The target is a cyclic nucleotide-binding protein from Thioalkalivibrio, or possibly one domain of it. Its site is a mostly helical surface, bordered by loops, where hydrophobic side chains lie among tyrosines and basic residues.

Target sequence: MNELLAIIKEQPFFEDMAPEHRRLLAACAAKCSYTPGTRLMRDHEPTETFWLIREGQVALESPLREGSVAFQTLGPGDILGWSWLLPPYRASYDARAVTDIHTLRFDAGVLRERMEANPAFGYVLMKHFAALIVQRLQAARLQALDIYSHGGPGHGN

The starting design is a 66-residue minibinder: SEEDDAGLSPEEKERKAVERLDRYVVKLIKQFHKDFPELDANFTDEEAADSKAKLEAMLMKITPYI

Structure prediction before any mutation:
């Protein structure tokens, strides 16, 4: 508990959370490590877990007709997984370890229960994830604009 | 060749669609910041639950574009 609290307290994503809220998070967390090539999330699968990346890199990948393409890389301090918060609670992409990675792994099912039982915690945690989601939307928007402005990878139309 | 009738070529239609989507996304981002400013968590349980429900509804509008 104290080690997990110390890790959480030092992470920018959780920076403004009250101490009692960080304890609720720590109670749902465990240290977990993965080797290169491990798939942490698979497109269309239920999301029952999210991760805080402490070391290493994770690639987010979209399926292609054959294979997949990485569209974003996450590193230390980044959160992997937001779809556990919102219906239908399923991943929209794959996530694969590029290097050895060290994480805190969170049980989303238990967290959803704690968010319902403690509405202040529920709002604060959802708002933290909302900021992440909006940041991801802004990045996707700017990438789309760059493609059309620079004649990037085009459709044959 | 078809832009005379509808006023827009296929390329212009696609560009307009991207621009319309971008304006909508910008509007969602602005609404998020307006409705959910950085505030301390001194809400009552009822206020927190209500704000969480509103935030969830906003996020459901956003996530299809990620």

Binder helix 1 runs along target Tyr148, Arg141, Leu137 and Val134, while helix 2 covers target Pro119, Tyr123, Met126 and Ile133. All structures and binding changes described here are computed predictions, and none is a laboratory measurement. Every mutation is in the binder, and each mutant is compared with the parent sequence, meaning the best design so far.

The first mutant combines E14Y, A48V and I62Y. Binder Glu14 hydrogen-bonds to target Tyr148, while Ala48 and Ile62 rest on target Pro119 and Leu137, respectively. With these mutations, the binder is predicted to bind far less tightly, and they are dropped. No reliable pose emerges, so contacts cannot explain the loss.

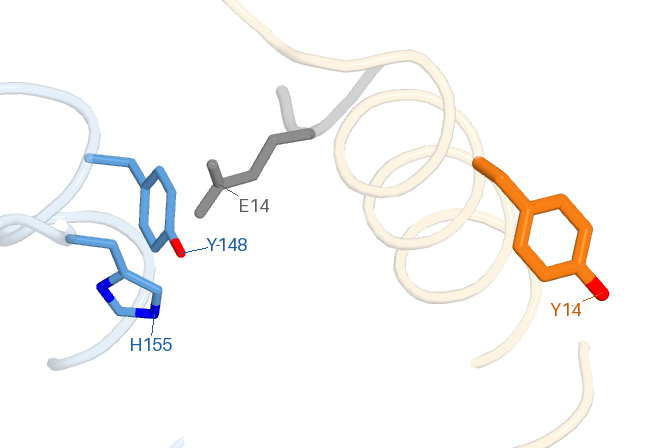
E14Y is overlaid on the parent pose near target Tyr148 and His155, with the old side chain gray, the new one orange and target residues blue. Throughout, dashed lines are the polar contacts of just the one model drawn; the text counts only contacts that most of the models share.

The next mutant carries E14A, K34S and D45E. Binder Glu14 contacts target Tyr148, Asp45 meets target Pro119, and Lys34 has no stable partner. Following these mutations, the target is expected to be bound about as well as by the parent sequence, which stays. Ala14 only grazes the tyrosine and Glu45 keeps the proline contact, suggesting that the hydrogen bond from position 14 is dispensable.

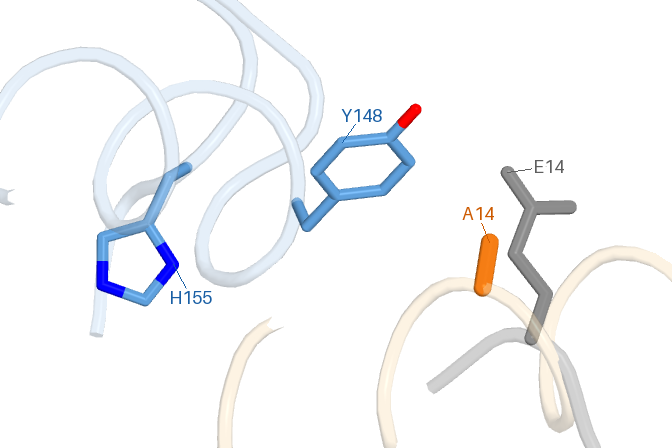
E14A is shown with target Tyr148 and His155.

V25I and P37G alter a valine lying against target Leu137 and Arg141 and a proline whose backbone hydrogen-bonds to target Lys127. Swapped into the parent sequence, the pair boosts predicted binding and is carried forward. Ile25 keeps both partners, Gly37 makes no lasting contact, and binder Asp40 gains a salt bridge to target Lys127. Isoleucine may fill the space better, or glycine may let the helix end adjust; the two effects are not separated.

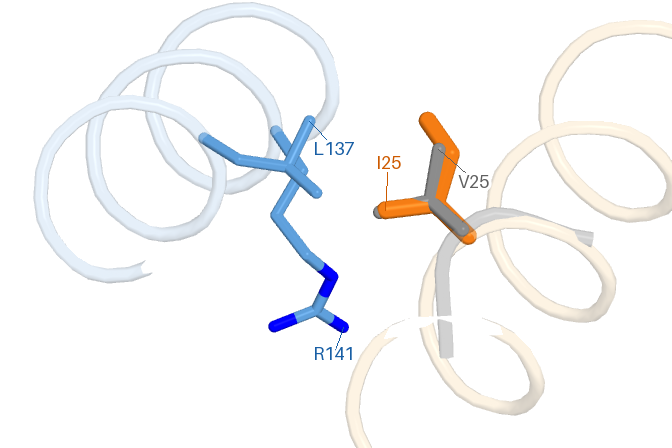
V25I is shown with target Leu137 and Arg141.

I29A, H33D and E38Q all fall in helix 1. Binder Ile29 sits against target Val134 and Leu137, His33 brushes that valine, and the Glu38 backbone bonds to target Lys127. The predicted effect is much weaker binding, and the parent sequence stands. Gln38 keeps the backbone bond, but Ala29 scarcely reaches the target and Asp33 has no steady contact. Lost hydrophobic packing at position 29 is a plausible cause.

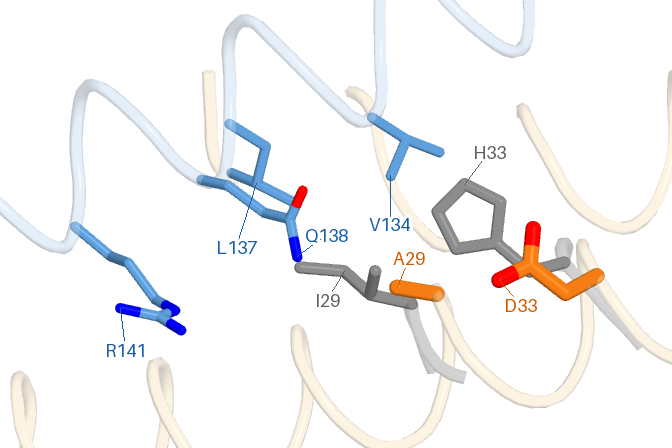
I29A and H33D are shown with target Val134, Leu137, Gln138 and Arg141.

D22W, L39E and A48L replace an aspartate that pairs with target Arg141 and touches Leu145, a leucine grazing target Lys127, and the alanine on target Pro119. With these mutations, the modelled binder binds far less tightly and is set aside. It adopts a different pose, with Trp22 on target Leu86, Met126, Ala130 and Ile133, and Glu39 and Leu48 disengaged. The large indole may compete for the hydrophobic patch that helix 2 normally covers.

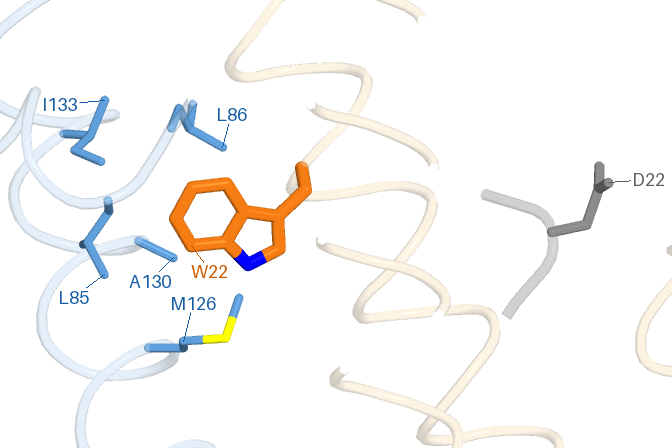
D22W is shown with target Leu85, Leu86, Met126, Ala130 and Ile133, with the parent overlaid on the mutant pose.

Another mutant combines E38V, A48Q and L55Y. Binder Leu55 nestles among target Tyr123, Met126, Lys127 and Ala130, while Glu38 and Ala48 meet target Lys127 and Pro119. Following these mutations, the target is expected to be bound far worse, and they are not kept. The pose is uncertain, so crowding by the larger residues at positions 48 and 55 is only a conjecture.

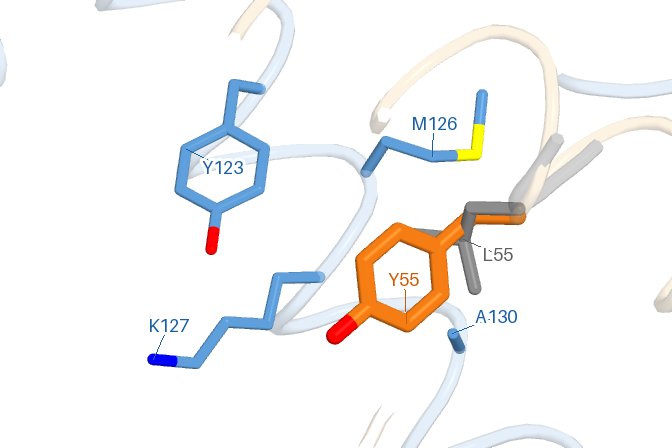
L55Y is shown with target Tyr123, Met126, Lys127 and Ala130.

L39A, K52E and Y65R come next. Binder Lys52 lies across target Met115, Gly122, Tyr123 and Met126 and forms a salt bridge with target Glu116; the other two residues make only glancing contacts. Introduced into the parent sequence, the set severely impairs computed binding and is discarded. Ala39 and Arg65 remain peripheral, while Glu52 loses target Met115 and the bridge. Repulsion from target Glu116 may contribute.

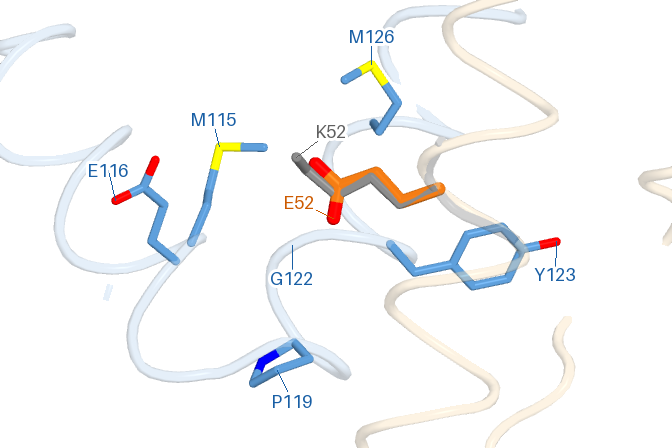
K52E is shown with target Met115, Glu116, Pro119, Gly122, Tyr123 and Met126.

R15E, D22P and D40L replace an arginine skimming target His155 and two aspartates paired with target Arg141 and Lys127. The predicted effect is that binding gets neither clearly stronger nor weaker, so the parent sequence stays. Glu15 and Pro22 lack stable contacts, while binder Leu40 and Phe36 lean on target Lys127 and binder Leu39 reaches target Tyr123. New nonpolar packing may offset the lost salt bridges.

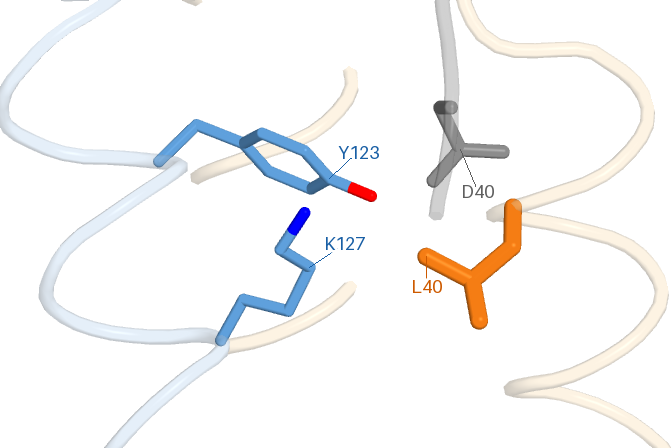
D40L is shown with target Tyr123 and Lys127.

R15P, F32D and E38K affect the same arginine, a phenylalanine covering target Ala130 and Val134, and the glutamate whose backbone bonds to target Lys127. With these mutations, the binder is predicted to bind far less tightly, and none is retained. Asp32 forms a salt bridge with that lysine, but Pro15 and Lys38 are disengaged, and binder Glu14 and Val18 leave target Tyr148. The bridge may be a poor substitute for aromatic packing, and proline may distort helix 1.

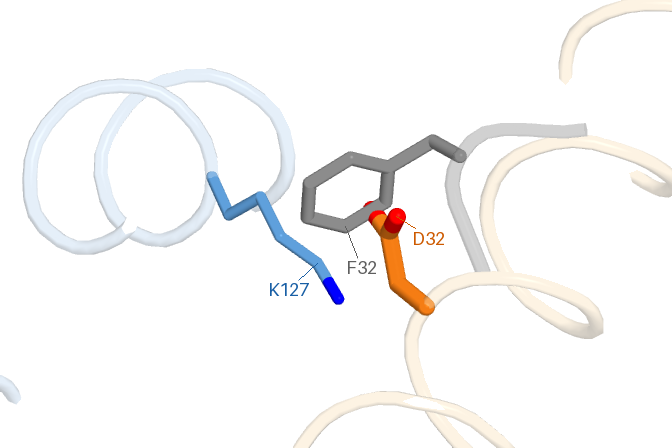
F32D is shown with target Lys127, with the parent overlaid on the mutant pose.

E38D, A49L and L55A change that glutamate again, an alanine just reaching target Pro119, and the leucine among target Tyr123, Met126, Lys127 and Ala130. Following these mutations, the target is expected to be bound far worse than by the parent sequence, which is retained. Leu49 settles on the proline, but Asp38 loses the backbone bond and Ala55 only brushes target Met126. Shortening position 55 probably leaves a gap in the middle of the interface.

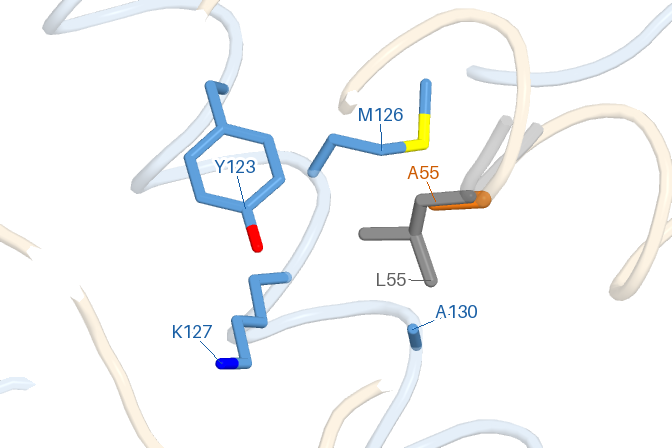
L55A is shown with target Tyr123, Met126, Lys127 and Ala130.

E14M and I62E replace the glutamate bonded to target Tyr148 and the isoleucine on target Leu137. Swapped into the parent sequence, they greatly impair predicted binding and are dropped. The binder cannot be placed reliably, leaving no contacts to interpret. Since position 14 tolerates alanine, a charge against the target leucine is the more likely problem.

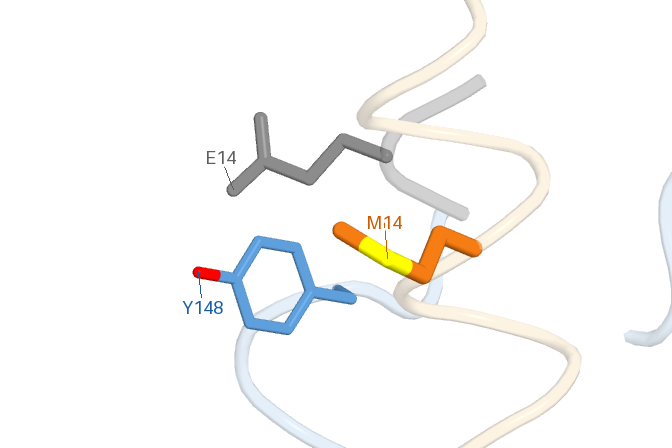
E14M is overlaid on the parent pose beside target Tyr148.

E14W, S51I and K52H alter the partner of target Tyr148, a serine on target Tyr123, and the lysine reaching target Met115 and Glu116. The expected effect is much weaker binding, so the parent sequence stands. Trp14 finds no steady partner, Ile51 stays on its tyrosine, and His52 keeps only target Gly122 and Met126. Histidine may be too short and rigid to span this surface, although its effect is not isolated.

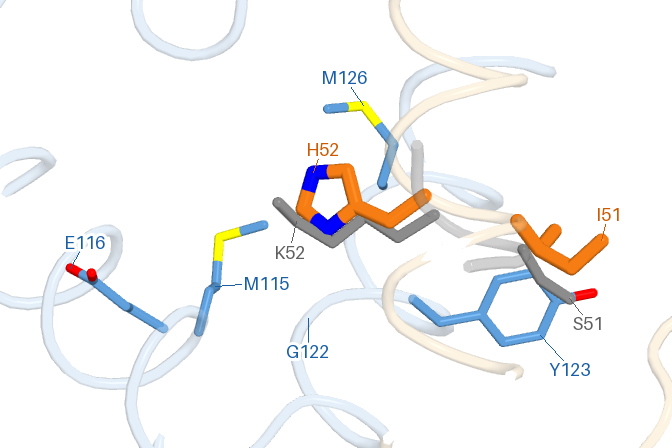
K52H and S51I are shown with target Met115, Glu116, Gly122, Tyr123 and Met126.

R15H, I29M and E56L replace the arginine near target His155, the isoleucine on target Val134 and Leu137, and a glutamate against target Leu86 and Met126. With these mutations, the modelled binder binds far less tightly and is discarded. His15 reaches target Tyr148, Met29 trades target Leu137 for Gln138, and Leu56 loses target Met126. Position 29 may prefer a branched side chain, but these modest shifts do not fully explain so large a loss.

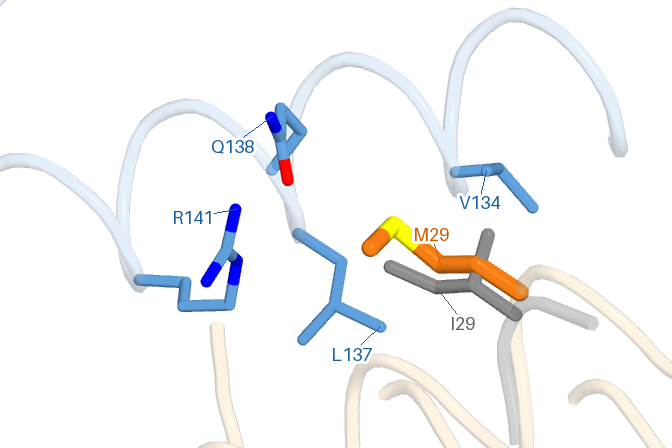
I29M is shown with target Val134, Leu137, Gln138 and Arg141.

Y24H, I25V and K52M change a tyrosine with no stable partner, the isoleucine on target Leu137 and Arg141, and the lysine paired with target Glu116. Following these mutations, the target is predicted to be bound about as well as before, and the parent sequence stays. His24 remains uninvolved, Val25 keeps both partners, and Met52 lies on target Gly122, Tyr123 and Met126. A long, flexible chain may matter more than positive charge at position 52.

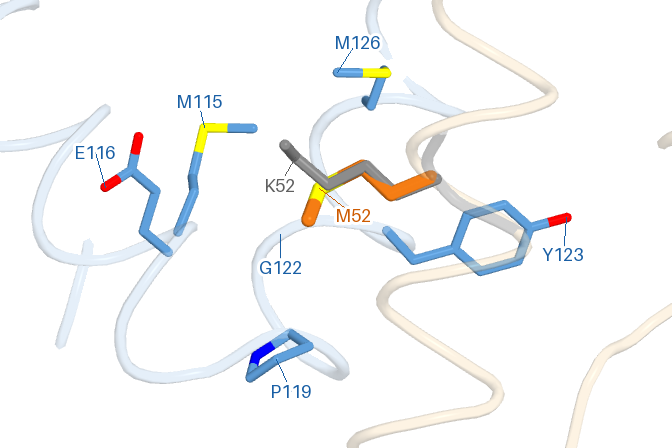
K52M is shown with target Met115, Glu116, Pro119, Gly122, Tyr123 and Met126.

K52M recurs with D22S and F43Y. Binder Lys52 and Asp22 form salt bridges with target Glu116 and Arg141, and Phe43 touches target Tyr123. Placed in the parent sequence, the set boosts computed binding and is carried forward. Ser22 hydrogen-bonds to the arginine, Met52 spans target Pro119, Gly122, Tyr123 and Met126, and Tyr43 has no lasting contact. Binder Val18 gains target Ala144 and Leu145, so the small serine may let helix 1 sit closer, though no single mutation can be credited.

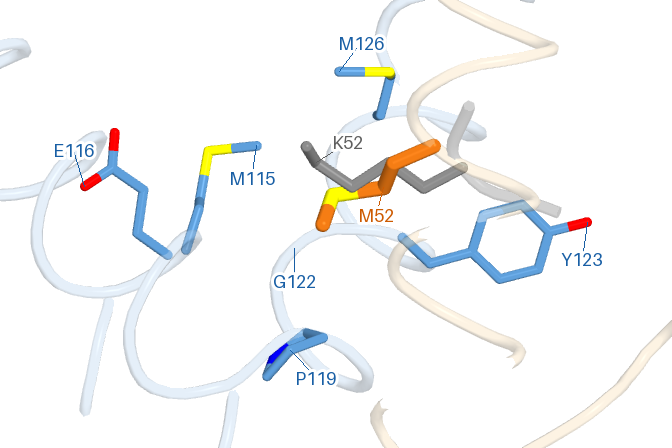
K52M is drawn among target Met115, Glu116, Pro119, Gly122, Tyr123 and Met126.

E14A, T44Q and D45E replace a glutamate that now simply rests on target Tyr148, a loop threonine with no steady partner, and the aspartate on target Pro119. The predicted effect is stronger binding, and this mutant becomes the parent sequence. Ala14 keeps the tyrosine contact, Gln44 stays free, and Glu45 shifts to target Ala120. Binder Asp40 bonds to target Tyr123 and Lys127, and binder Tyr43 meets target Tyr123. Because E14A and D45E are part of an earlier neutral mutant, the gain may depend on Gln44 or on the changed background.

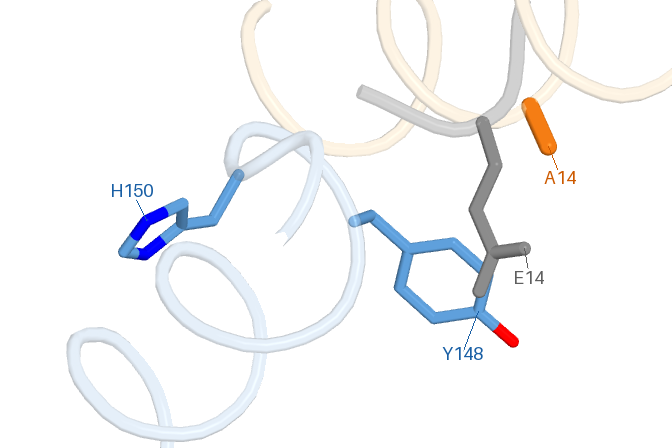
E14A is shown with target Tyr148 and His150.

S22R, M52G and L59M alter the serine bonded to target Arg141, the methionine stretching from target Met115 to Met126, and a leucine among target Leu86, Met126, Ala130 and Ile133. With these mutations, the binder is expected to bind far less tightly, and they are dropped. No dependable pose is available to show why. Arginine may repel target Arg141, and glycine would remove the side-chain packing at position 52.

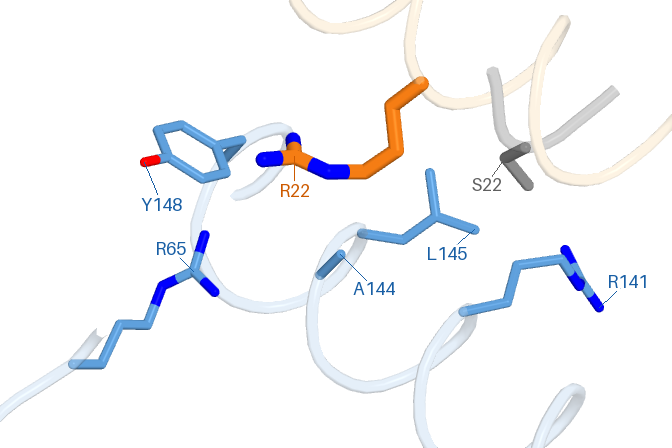
S22R is overlaid on the parent pose near target Arg65, Arg141, Ala144, Leu145 and Tyr148.

The best design overall carries E14A, D22S, V25I, P37G, F43Y, T44Q, D45E and K52M. Its interface is modelled with confidence, and its predicted binding is far better than that of the starting design.

Final sequence: SEEDDAGLSPEEKARKAVERLSRYIVKLIKQFHKDFGELDANYQEEEAADSMAKLEAMLMKITPYI

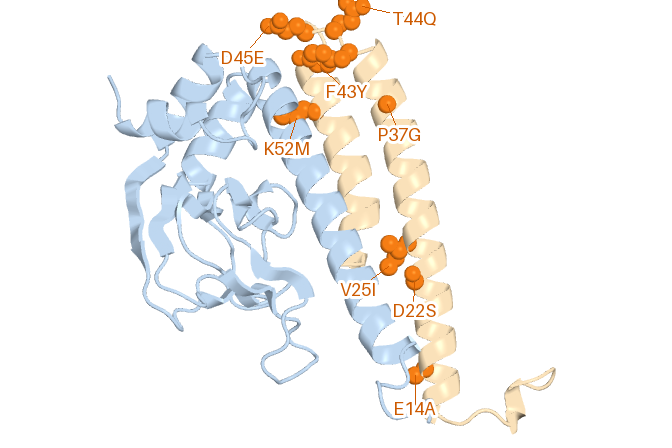
The final complex is shown with the target pale blue, the binder pale orange, and side chains that differ from the start as orange spheres.

The predictions favor a continuous hydrophobic face across both binder helices. Ile25, Ile29, Phe32 and Ile62 cover the target from Ile133 to Arg141, while binder Leu55 and Leu59 fill the region around target Met126. Binder position 52 suits a long, flexible methionine or lysine, and position 22 accommodates a small hydrogen-bonding residue facing target Arg141. At the edges, binder Ala14 and Val18 suffice against target Tyr148, and binder Asp40 engages target Tyr123 and Lys127, although individual salt bridges appear replaceable.

The predictions disfavor mutants that put acidic residues at binder positions 32, 52 or 62, shrink or reshape Ile29 or Leu55, shorten position 52, enlarge Ala48, or place a bulky residue at position 22. Because every mutant combines several mutations, each of these preferences remains an inference.